Recognition of a CENP-V/GFA domain protein by an antibody Fv

This site on a CENP-V/GFA domain-containing protein from Gammaproteobacteria mixes aromatic rings and sulfur-containing side chains with glutamines and charged residues. A binder has to cover the nonpolar surfaces without stranding the polar groups among them, which give up their hydrogen bonds to water when buried.

The target sequence is MKGHCLCGNVTIELEDINTFEACHCTMCRRWGSGPLMAIHSHSKPDIKGEESMTIYPSSAWAERAFCHKCGTNLYYHQLSSETYVLSLGLFQENPNLTFESQIFIDRKPDYYEFANDTVNLTQQQLFDKFAEKGIRPKD

The starting antibody Fv is VH: QVQLVQSGAEVKKPGSSVKVSCKASGYTFNDHAISWVRQAPGQGLEWIGGIVIIEDRTNYNAKFQGRVTITVDKSTTTAYMELSSLRSEDTAVYFCARELIFLFASFASVWGQGTTVTVSS VL: DIQMTQSPSSLSASVGDRVTITCKASQSFDLLTAWYQQKPGKAPKFLIYAASSRASGVPDRFSGSGSGTDFTLTISSLQPEDFATYFCQQEWGTTTTFGQGTKLEIK

Predicted structure:
Amino acid sequence: MKGHCLCGNVTIELEDINTFEACHCTMCRRWGSGPLMAIHSHSKPDIKGEESMTIYPSSAWAERAFCHKCGTNLYYHQLSSETYVLSLGLFQENPNLTFESQIFIDRKPDYYEFANDTVNLTQQQLFDKFAEKGIRPKD
Amino acid sequence: QVQLVQSGAEVKKPGSSVKVSCKASGYTFNDHAISWVRQAPGQGLEWIGGIVIIEDRTNYNAKFQGRVTITVDKSTTTAYMELSSLRSEDTAVYFCARELIFLFASFASVWGQGTTVTVSS
Amino acid sequence: DIQMTQSPSSLSASVGDRVTITCKASQSFDLLTAWYQQKPGKAPKFLIYAASSRASGVPDRFSGSGSGTDFTLTISSLQPEDFATYFCQQEWGTTTTFGQGTKLEIK
């Protein structure tokens, strides 16, 4: 599947992925003015136009990338992981996408609701799920 | 059991260097991060820096700028912290910790036993 | 740069007491707080992560709460083994900051 930023200067290509999730955490909502609708790639995607990208170190262990020409948010990446969390809207030509889950559902504000029937996880449930593994979460 | 075992106590002169080791076992070393924290006598905890092992990416507290180097040896699953140009105020217990990394946060889930470094003339 | 201020710096209490320790961040940025317990001569022990989640093996009497800039650690009924120093921890950008610590002593 192939996607691009608003201006087309950054293009991203990866294997076909048919599921996505919404992240309602406060950082995602501040970053994009809504939940991050996200596709998870198991490896670094094939990116063209990296000279038009800016990478912001959002924590010691994570980064967020955007196109500095048009402002399109591209991905979140946790450095301990090969998993890339890509903005769904980059990939508008995949007809087989399924809204599978919502995470940080307890951080979602009350003023919106998705009608979809999804698996919903709270912050506590996510951290409990991954804390006992003690390792890179596979998103 | 996840375990971090550090090298023994050191007595150093001002201006010298110290290299503390942290041997990790009981988990997949490359999949995690290691951080270093020190505690001067009667003081709180002070973060020195850390390393994301798989990406070989280090982050340091600006206070230690130019004096600290954190490295790993993946074949021996051992992390190292080297502090140069030692001063008396560097006298502290130095801890390594394995970071539990989740999303935009990390937490020092497992700690080494600590290494006492004494800097005196 | 984030400053972490714990209150109180020290506290005297009796076995069975309910104790609350606070940690205040200088700015409100999607921060997750951890709490550590440290006894003299020992490494810190991981206690609470993600503001409210207990680490494995931590008794139910320990609870964490808070968001934004204000975080609390509560011990609902003190036991003899709970007399220690407690530290909060937060991350901002590429740096980690600890609170200055709260020493919990027997009254």

Every structure and binding effect here comes from computation, not from measurement. Numbering runs sequentially along each chain. Binder residues are marked VH or VL, and unmarked residues are the target's. Each variant is compared with the baseline, the best design so far.

The first variant changes VH Ala33 to Gly, removing a CDR-H1 methyl group that rests against Trp61. The result is a predicted gain, and the variant becomes the baseline. Glycine only grazes Trp61, while VL Asp30 gains a salt bridge to Arg107 and VL Leu31 meets Cys25. The extra room may let the Fv settle with its light chain better engaged.

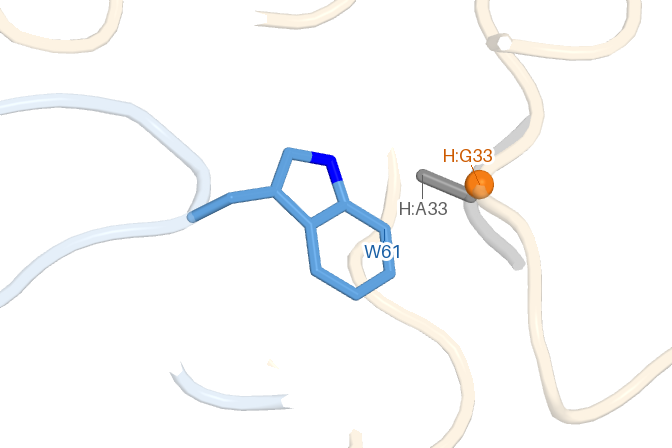
VH Ala33 to Gly is shown beside Trp61, with the old side chain gray, the new residue orange and the target blue. These views use one predicted model apiece and draw its polar contacts as dashes; the description keeps to bonds found in a majority of the models.

The next variant combines VH Arg98 to Lys, VL Ser28 to Arg and VL Tyr49 to Asp. Of the old residues, only the framework tyrosine has a steady partner, Phe127. A large predicted loss follows. No reliable binding pose emerges, so the cause is uncertain, although replacing an aromatic contact with a charge is a plausible contributor.

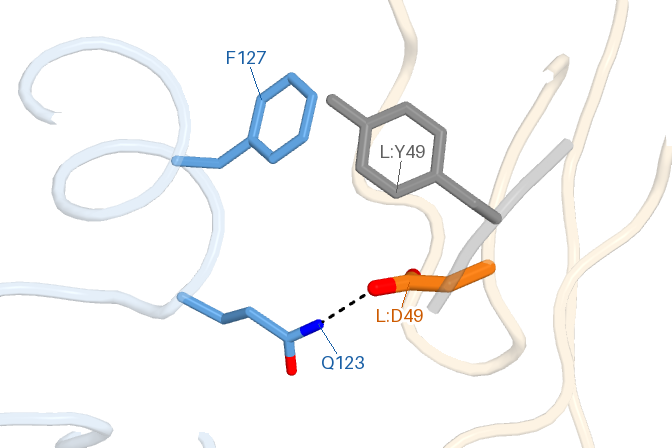
VL Tyr49 to Asp is shown with target Gln123 and Phe127.

VH Ser109 to Thr adds a methyl group at a CDR-H3 position with no lasting target contact. The predicted effect is negative. Threonine reaches Pro137, but VH Phe104 and VL Phe29 leave Met27, and VL Leu31 leaves Cys25. The new packing seems a poor exchange for that sulfur-rich patch.

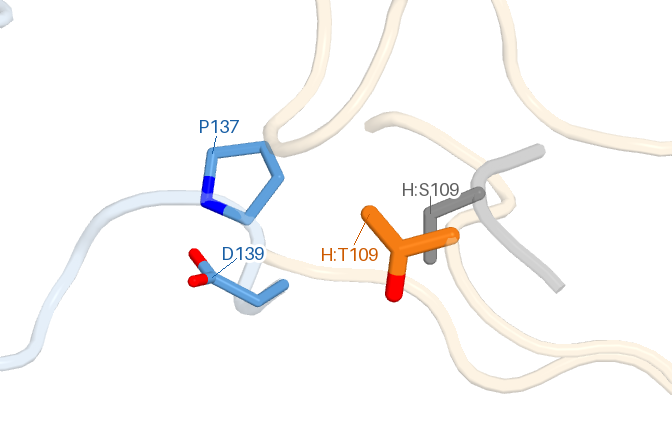
VH Ser109 to Thr is shown with target Pro137 and Asp139.

VH Phe102 to Leu comes together with VL Ala51 to Leu and VL Ser52 to Trp. The phenylalanine lies against Leu126, Phe127 and Phe130 on a target helix, the alanine has no steady partner, and the serine brushes Arg107 and Gln123. This is a predicted gain, and all three edits are carried forward. VH Leu102 keeps Phe130 and hydrogen bonds through its backbone to Gln78. In CDR-L2, VL Trp52 lies against Arg107, which VL Leu51 just reaches. An indole is a good partner for arginine's flat cation, but no single edit can be credited.

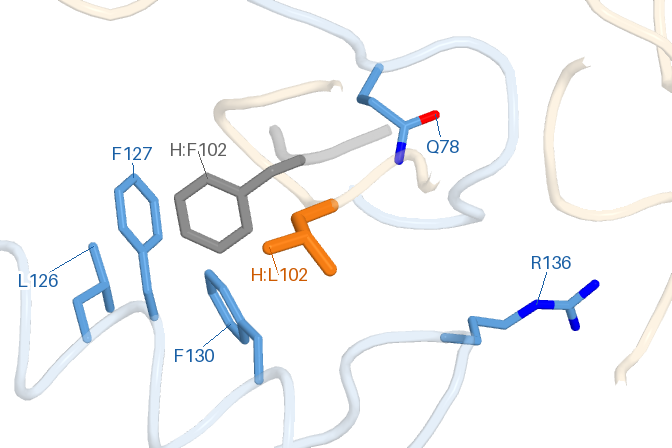
VH Phe102 to Leu is shown with target Gln78, Leu126, Phe127 and Phe130.

VH Leu103 to Glu alters a CDR-H3 residue that touches Thr83 and Phe130 and bonds through its backbone to Tyr76. The outcome is a predicted loss. Glutamate preserves the backbone bond but gives up both packing contacts, probably because a carboxylate is poorly suited to lying against a phenyl ring.

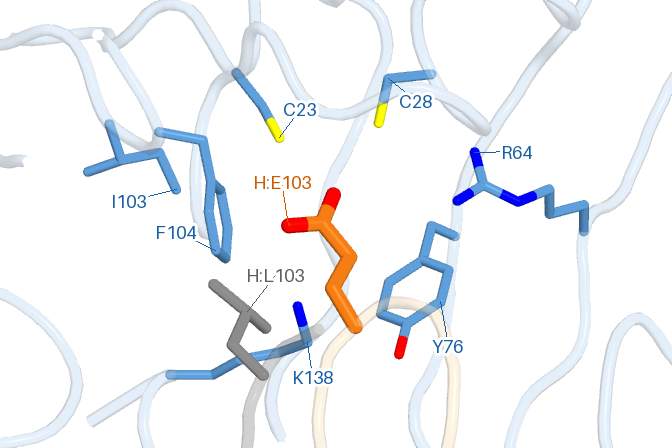
VH Leu103 to Glu is shown with target residues including Arg64, Tyr76, Ile103 and Phe104.

In the same loop, VH Ile101 to Asp replaces a side chain that leans on Trp61 and Gln78. The predicted gain is large, and this variant becomes the baseline. Aspartate keeps Gln78 and releases Trp61, and the pose shifts. VH Glu99 now meets Trp61, VH Asn59 meets Ala60, and VH Leu103 reaches His40 while losing its bond to Tyr76. The aspartate forms no salt bridge, so the benefit may come from a smaller, polar residue allowing the loop to reseat.

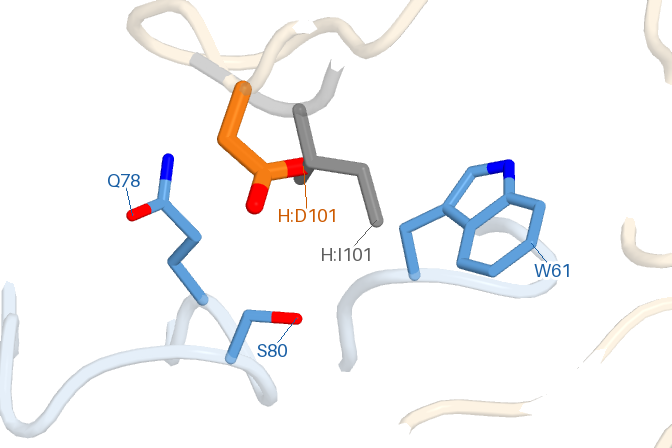
VH Ile101 to Asp is shown with target Trp61, Gln78 and Ser80.

Another variant joins VH Ile54 to Leu with VH Asp101 to Ile and VH Leu102 to Phe. The isoleucine, in CDR-H2, touches Ser80, the aspartate Gln78, and the leucine Gln78, Phe127 and Phe130. The predicted effect is strongly negative. VH Leu54 adds Ser81 and the restored residues recover their starting contacts, but VH Leu103 loses His40 and Phe130. Undoing the aspartate edit is a likely cause, though the others may contribute.

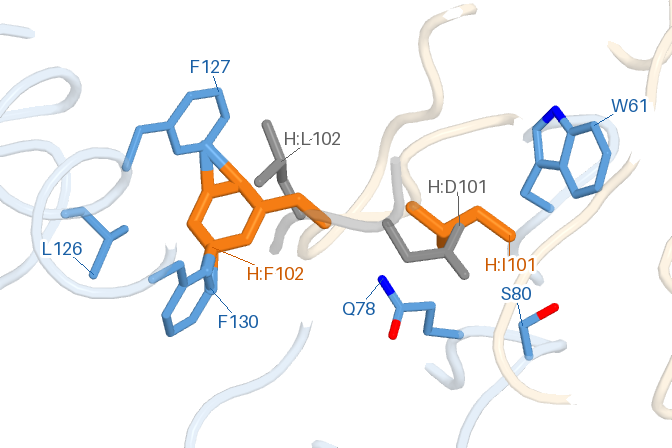
VH Leu102 to Phe and VH Asp101 to Ile are shown with target Trp61, Gln78, Phe127 and Phe130.

VH Asp101 to Ser is tried with VH Ser106 to Val and VL Trp52 to His. The aspartate touches Gln78, the serine touches Trp61, and the tryptophan lies on Arg107 while hydrogen bonding to Asp106. Together they bring a large predicted loss. VH Ser101 only skims Gln78, VH Val106 stays on Trp61, and VL His52 bonds to Arg107 and meets Gln123 but loses Asp106. Thinner packing or crowding by the branched valine could be responsible.

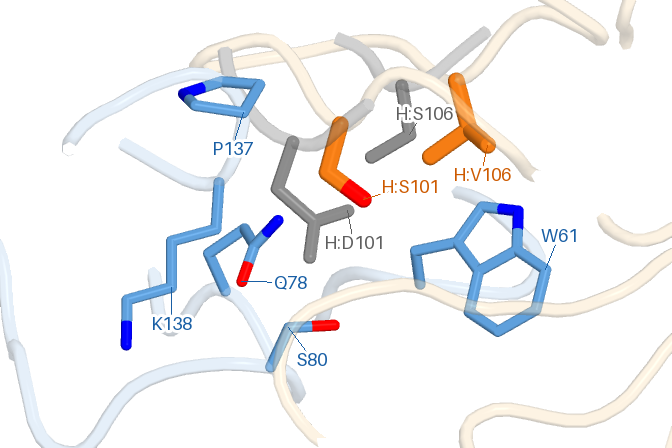
VH Asp101 to Ser and VH Ser106 to Val are shown with target Trp61, Gln78, Ser80 and Lys138.

VH Leu102 to Val, VH Phe104 to Trp and VL Ala50 to His make up the next variant. The leucine and alanine both touch Phe127, while the phenylalanine fills a pocket formed by Cys23, Cys25, Cys28, Tyr76, Val85 and the target's own Phe104. The predicted loss is large. VH Trp104 reaches Met27, Leu36 and Arg64 but loses Val85 and the backbone bond to Tyr76. VH Val102 loses Phe130, and VL His50 lacks the alanine's backbone bond to Arg107. The larger ring may fit the pocket less well, but its effect is not isolated.

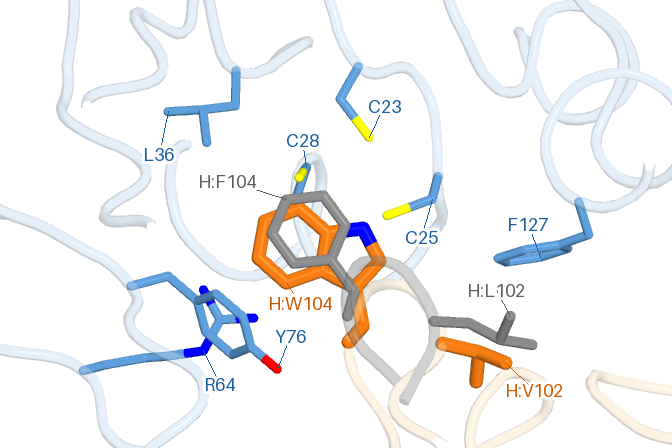
VH Phe104 to Trp and VH Leu102 to Val are shown with target Cys23, Cys25, Cys28, Tyr76 and Phe127.

In CDR-L3, VL Glu91 to Pro replaces a residue that hydrogen bonds to the backbone of Ala60. A large predicted loss results. Proline merely grazes Ser59, and VL Thr94 also leaves Ala60. Its ring cannot supply the hydrogen bond and probably reshapes the loop as well.

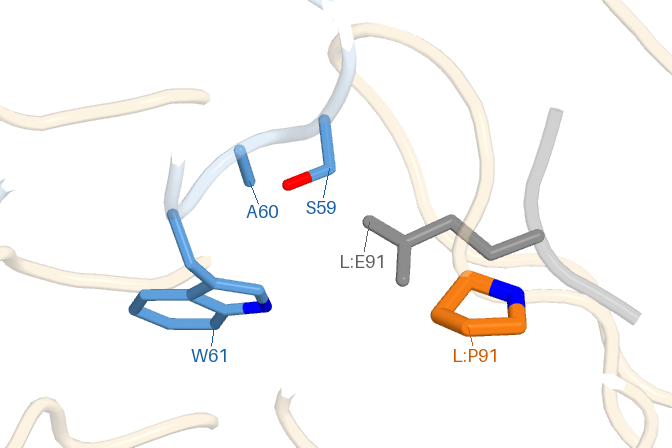
VL Glu91 to Pro is shown with target Ser59, Ala60 and Trp61.

Nearby, VL Thr94 to Ile changes a side chain that rests on Ala60. The predicted effect is about neutral, and the baseline keeps threonine. Isoleucine retains Ala60 and adds Pro57, suggesting that either branched side chain serves here.

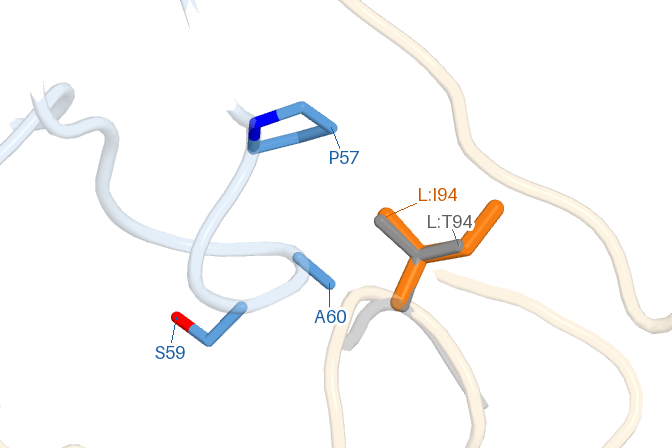
VL Thr94 to Ile is shown with target Pro57, Ser59 and Ala60.

VH Ser35 to Ala is combined with VH Ser106 to Ile and VL Leu51 to Gly. VH Ser106 sits against Trp61, which VH Ser35 brushes, and the leucine lightly touches Arg107. The predicted effect is strongly negative. VH Ile106 stays on Trp61, the other two positions lose contact, and the pose shifts, taking VH Asp101 and VH Leu102 off Gln78. Bulk beside Trp61 may displace the loop, which would fit the valine variant too, though neither tests that position alone.

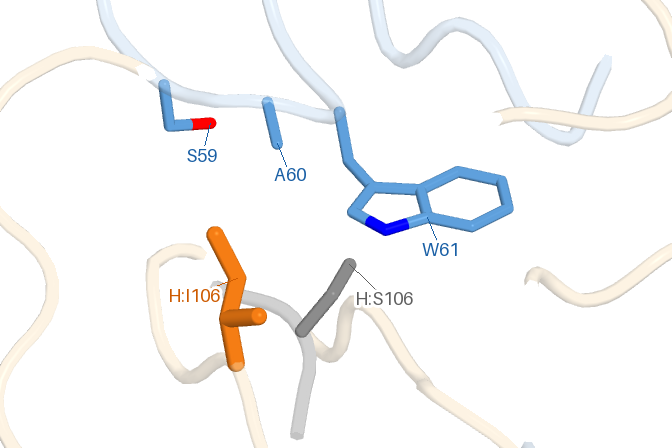
VH Ser106 to Ile is shown with target Ser59, Ala60 and Trp61.

VL Thr33 to Met lengthens a CDR-L1 residue that has no steady partner on the target. It gives a predicted loss. Methionine finds no partner either, while VL Trp52 gains Gln123 and VL Glu91 bonds to Trp61. These contacts do not explain the result.

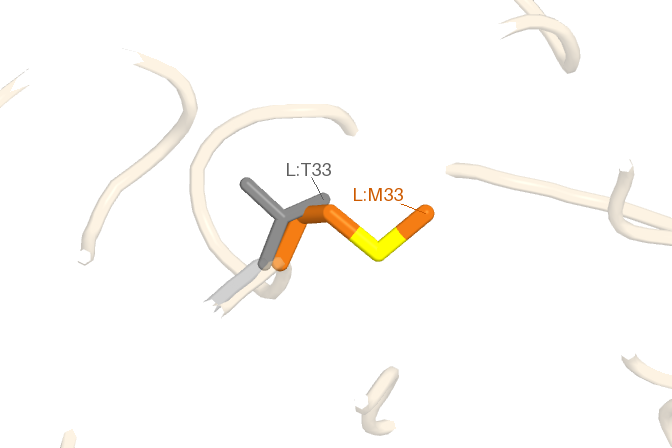
VL Thr33 to Met is shown, with no target residue near enough to draw.

The next variant carries VH Asn30 to Tyr, VH Ile34 to Leu and VH Glu99 to Asp. The asparagine grazes Ser80, the isoleucine grazes Trp61, and the glutamate lies against Trp61. The outcome is a large predicted loss. VH Asp99 keeps Trp61, but both CDR-H1 positions lose touch, VH Asp101 leaves Gln78 and VH Leu103 leaves His40. The edits may jointly disturb the support for CDR-H3.

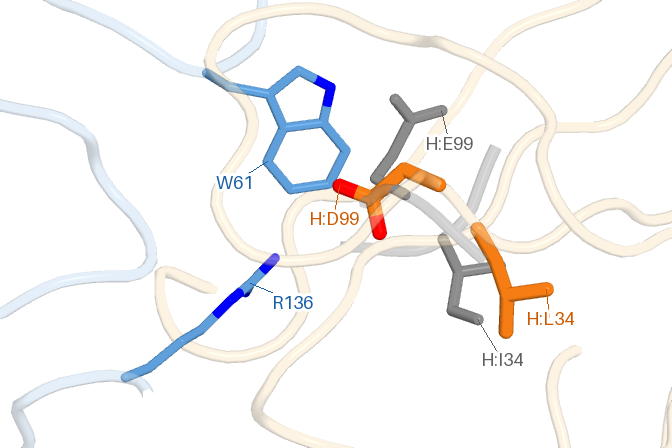
VH Glu99 to Asp and VH Ile34 to Leu are shown with target Trp61 and Arg136.

VL Ala50 to Trp enlarges a residue that touches Phe127 and bonds through its backbone to Arg107 and Gln123. Here the predicted effect is negative. The indole spreads over target Phe104, Gln123 and Phe127, but the bond to Arg107 disappears, as do the salt bridge from VL Asp30 to Arg107 and the bond from VL Ser53 to Gln124. Added packing apparently fails to repay the polar contacts it displaces.

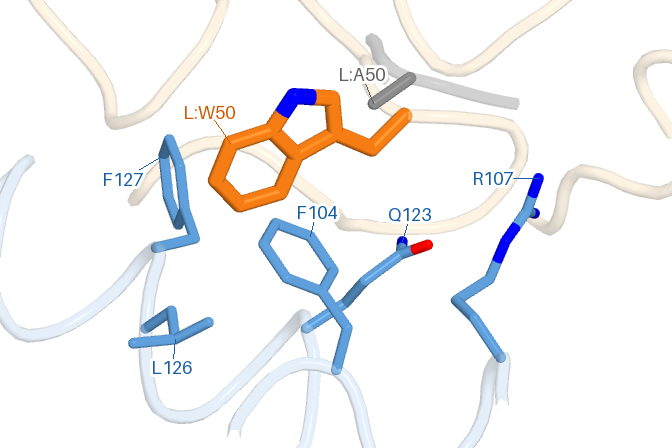
VL Ala50 to Trp is shown with target Phe104, Arg107, Gln123 and Phe127.

VH Phe104 to His is tried with VL Leu31 to Ser and VL Ala50 to Glu. The phenylalanine occupies the cysteine-lined pocket, the leucine covers target Cys25, Met27, Phe104 and Arg107, and the alanine touches Arg107, Gln123 and Phe127. There is a large predicted loss. VH His104 retains only Cys25 and Tyr76, VL Ser31 scarcely reaches Met27, and VL Glu50 bonds to Gln123 but leaves Arg107 and Phe127. Each edit makes a nonpolar contact residue polar, so they may share the cost.

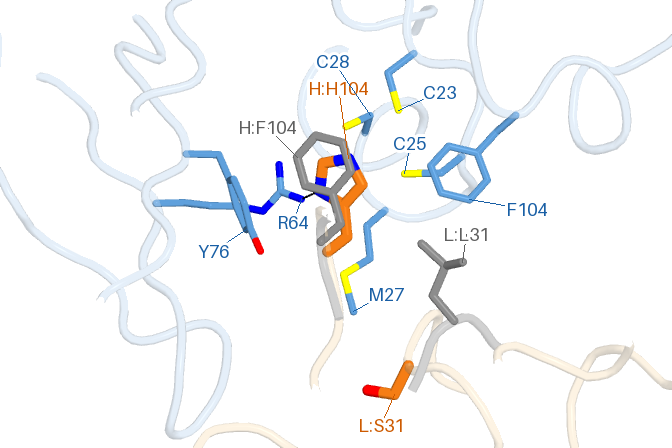
VH Phe104 to His and VL Leu31 to Ser are shown with target Cys25, Met27, Tyr76 and Phe104.

VL Gly93 to Lys adds a side chain where CDR-L3 skims the stretch from Tyr56 to Ala60. A predicted loss follows. Lysine makes only glancing contact with much the same stretch and forms no salt bridge. The contacts say little about why, though the loop may need glycine's flexibility.

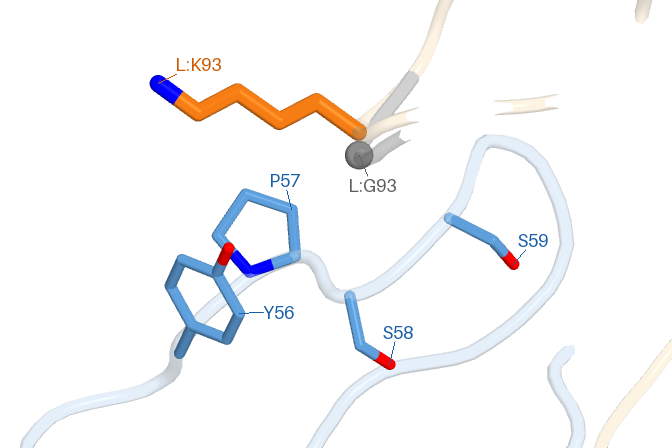
VL Gly93 to Lys is shown with target Tyr56, Pro57, Ser58 and Ser59.

The best design overall carries VH Ala33 to Gly, VH Ile101 to Asp, VH Phe102 to Leu, VL Ala51 to Leu and VL Ser52 to Trp. It shows a large predicted gain over the start, with a confidently modelled interface.

Its sequence is VH: QVQLVQSGAEVKKPGSSVKVSCKASGYTFNDHGISWVRQAPGQGLEWIGGIVIIEDRTNYNAKFQGRVTITVDKSTTTAYMELSSLRSEDTAVYFCARELDLLFASFASVWGQGTTVTVSS VL: DIQMTQSPSSLSASVGDRVTITCKASQSFDLLTAWYQQKPGKAPKFLIYALWSRASGVPDRFSGSGSGTDFTLTISSLQPEDFATYFCQQEWGTTTTFGQGTKLEIK

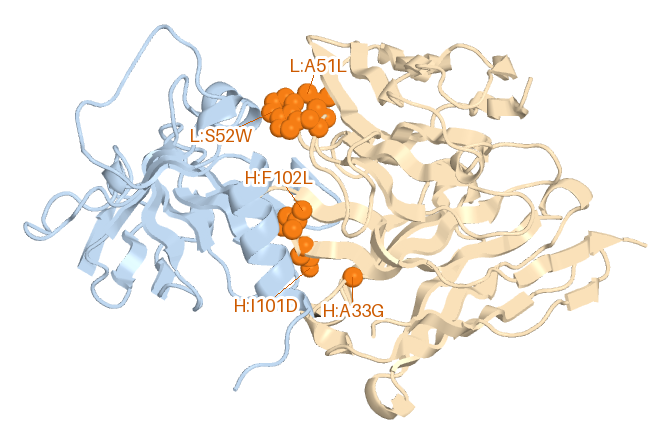
The final complex is shown with the target pale blue, the binder pale orange and the side chains that differ from the start as orange spheres.

The predictions favor an interface centered on CDR-H3. Phenylalanine at VH 104 fills the cysteine-lined pocket, leucines at VH 102 and 103 cover the helix bearing Phe127 and Phe130, and aspartate at VH 101 sits beside Gln78. Around Trp61 they favor small residues, glycine at VH 33 and, less certainly, serine at VH 106.

On the light chain, the favored design places VL Leu31 on the Cys25 and Met27 patch, VL Tyr49 and a compact VL Ala50 against Phe127, and VL Trp52 on Arg107. Polar links run from VL Asp30 to Arg107, from VL Ser53 to Gln124 and from VL Glu91 to the Ala60 backbone. The predictions disfavor glutamate at VH 103, proline at VL 91, lysine at VL 93 and bulk at VL 50, as well as the enlargements tried at VH 109 and VL 33. Above all, they favor side chains sized to cover the nonpolar surfaces while leaving the neighboring polar contacts intact.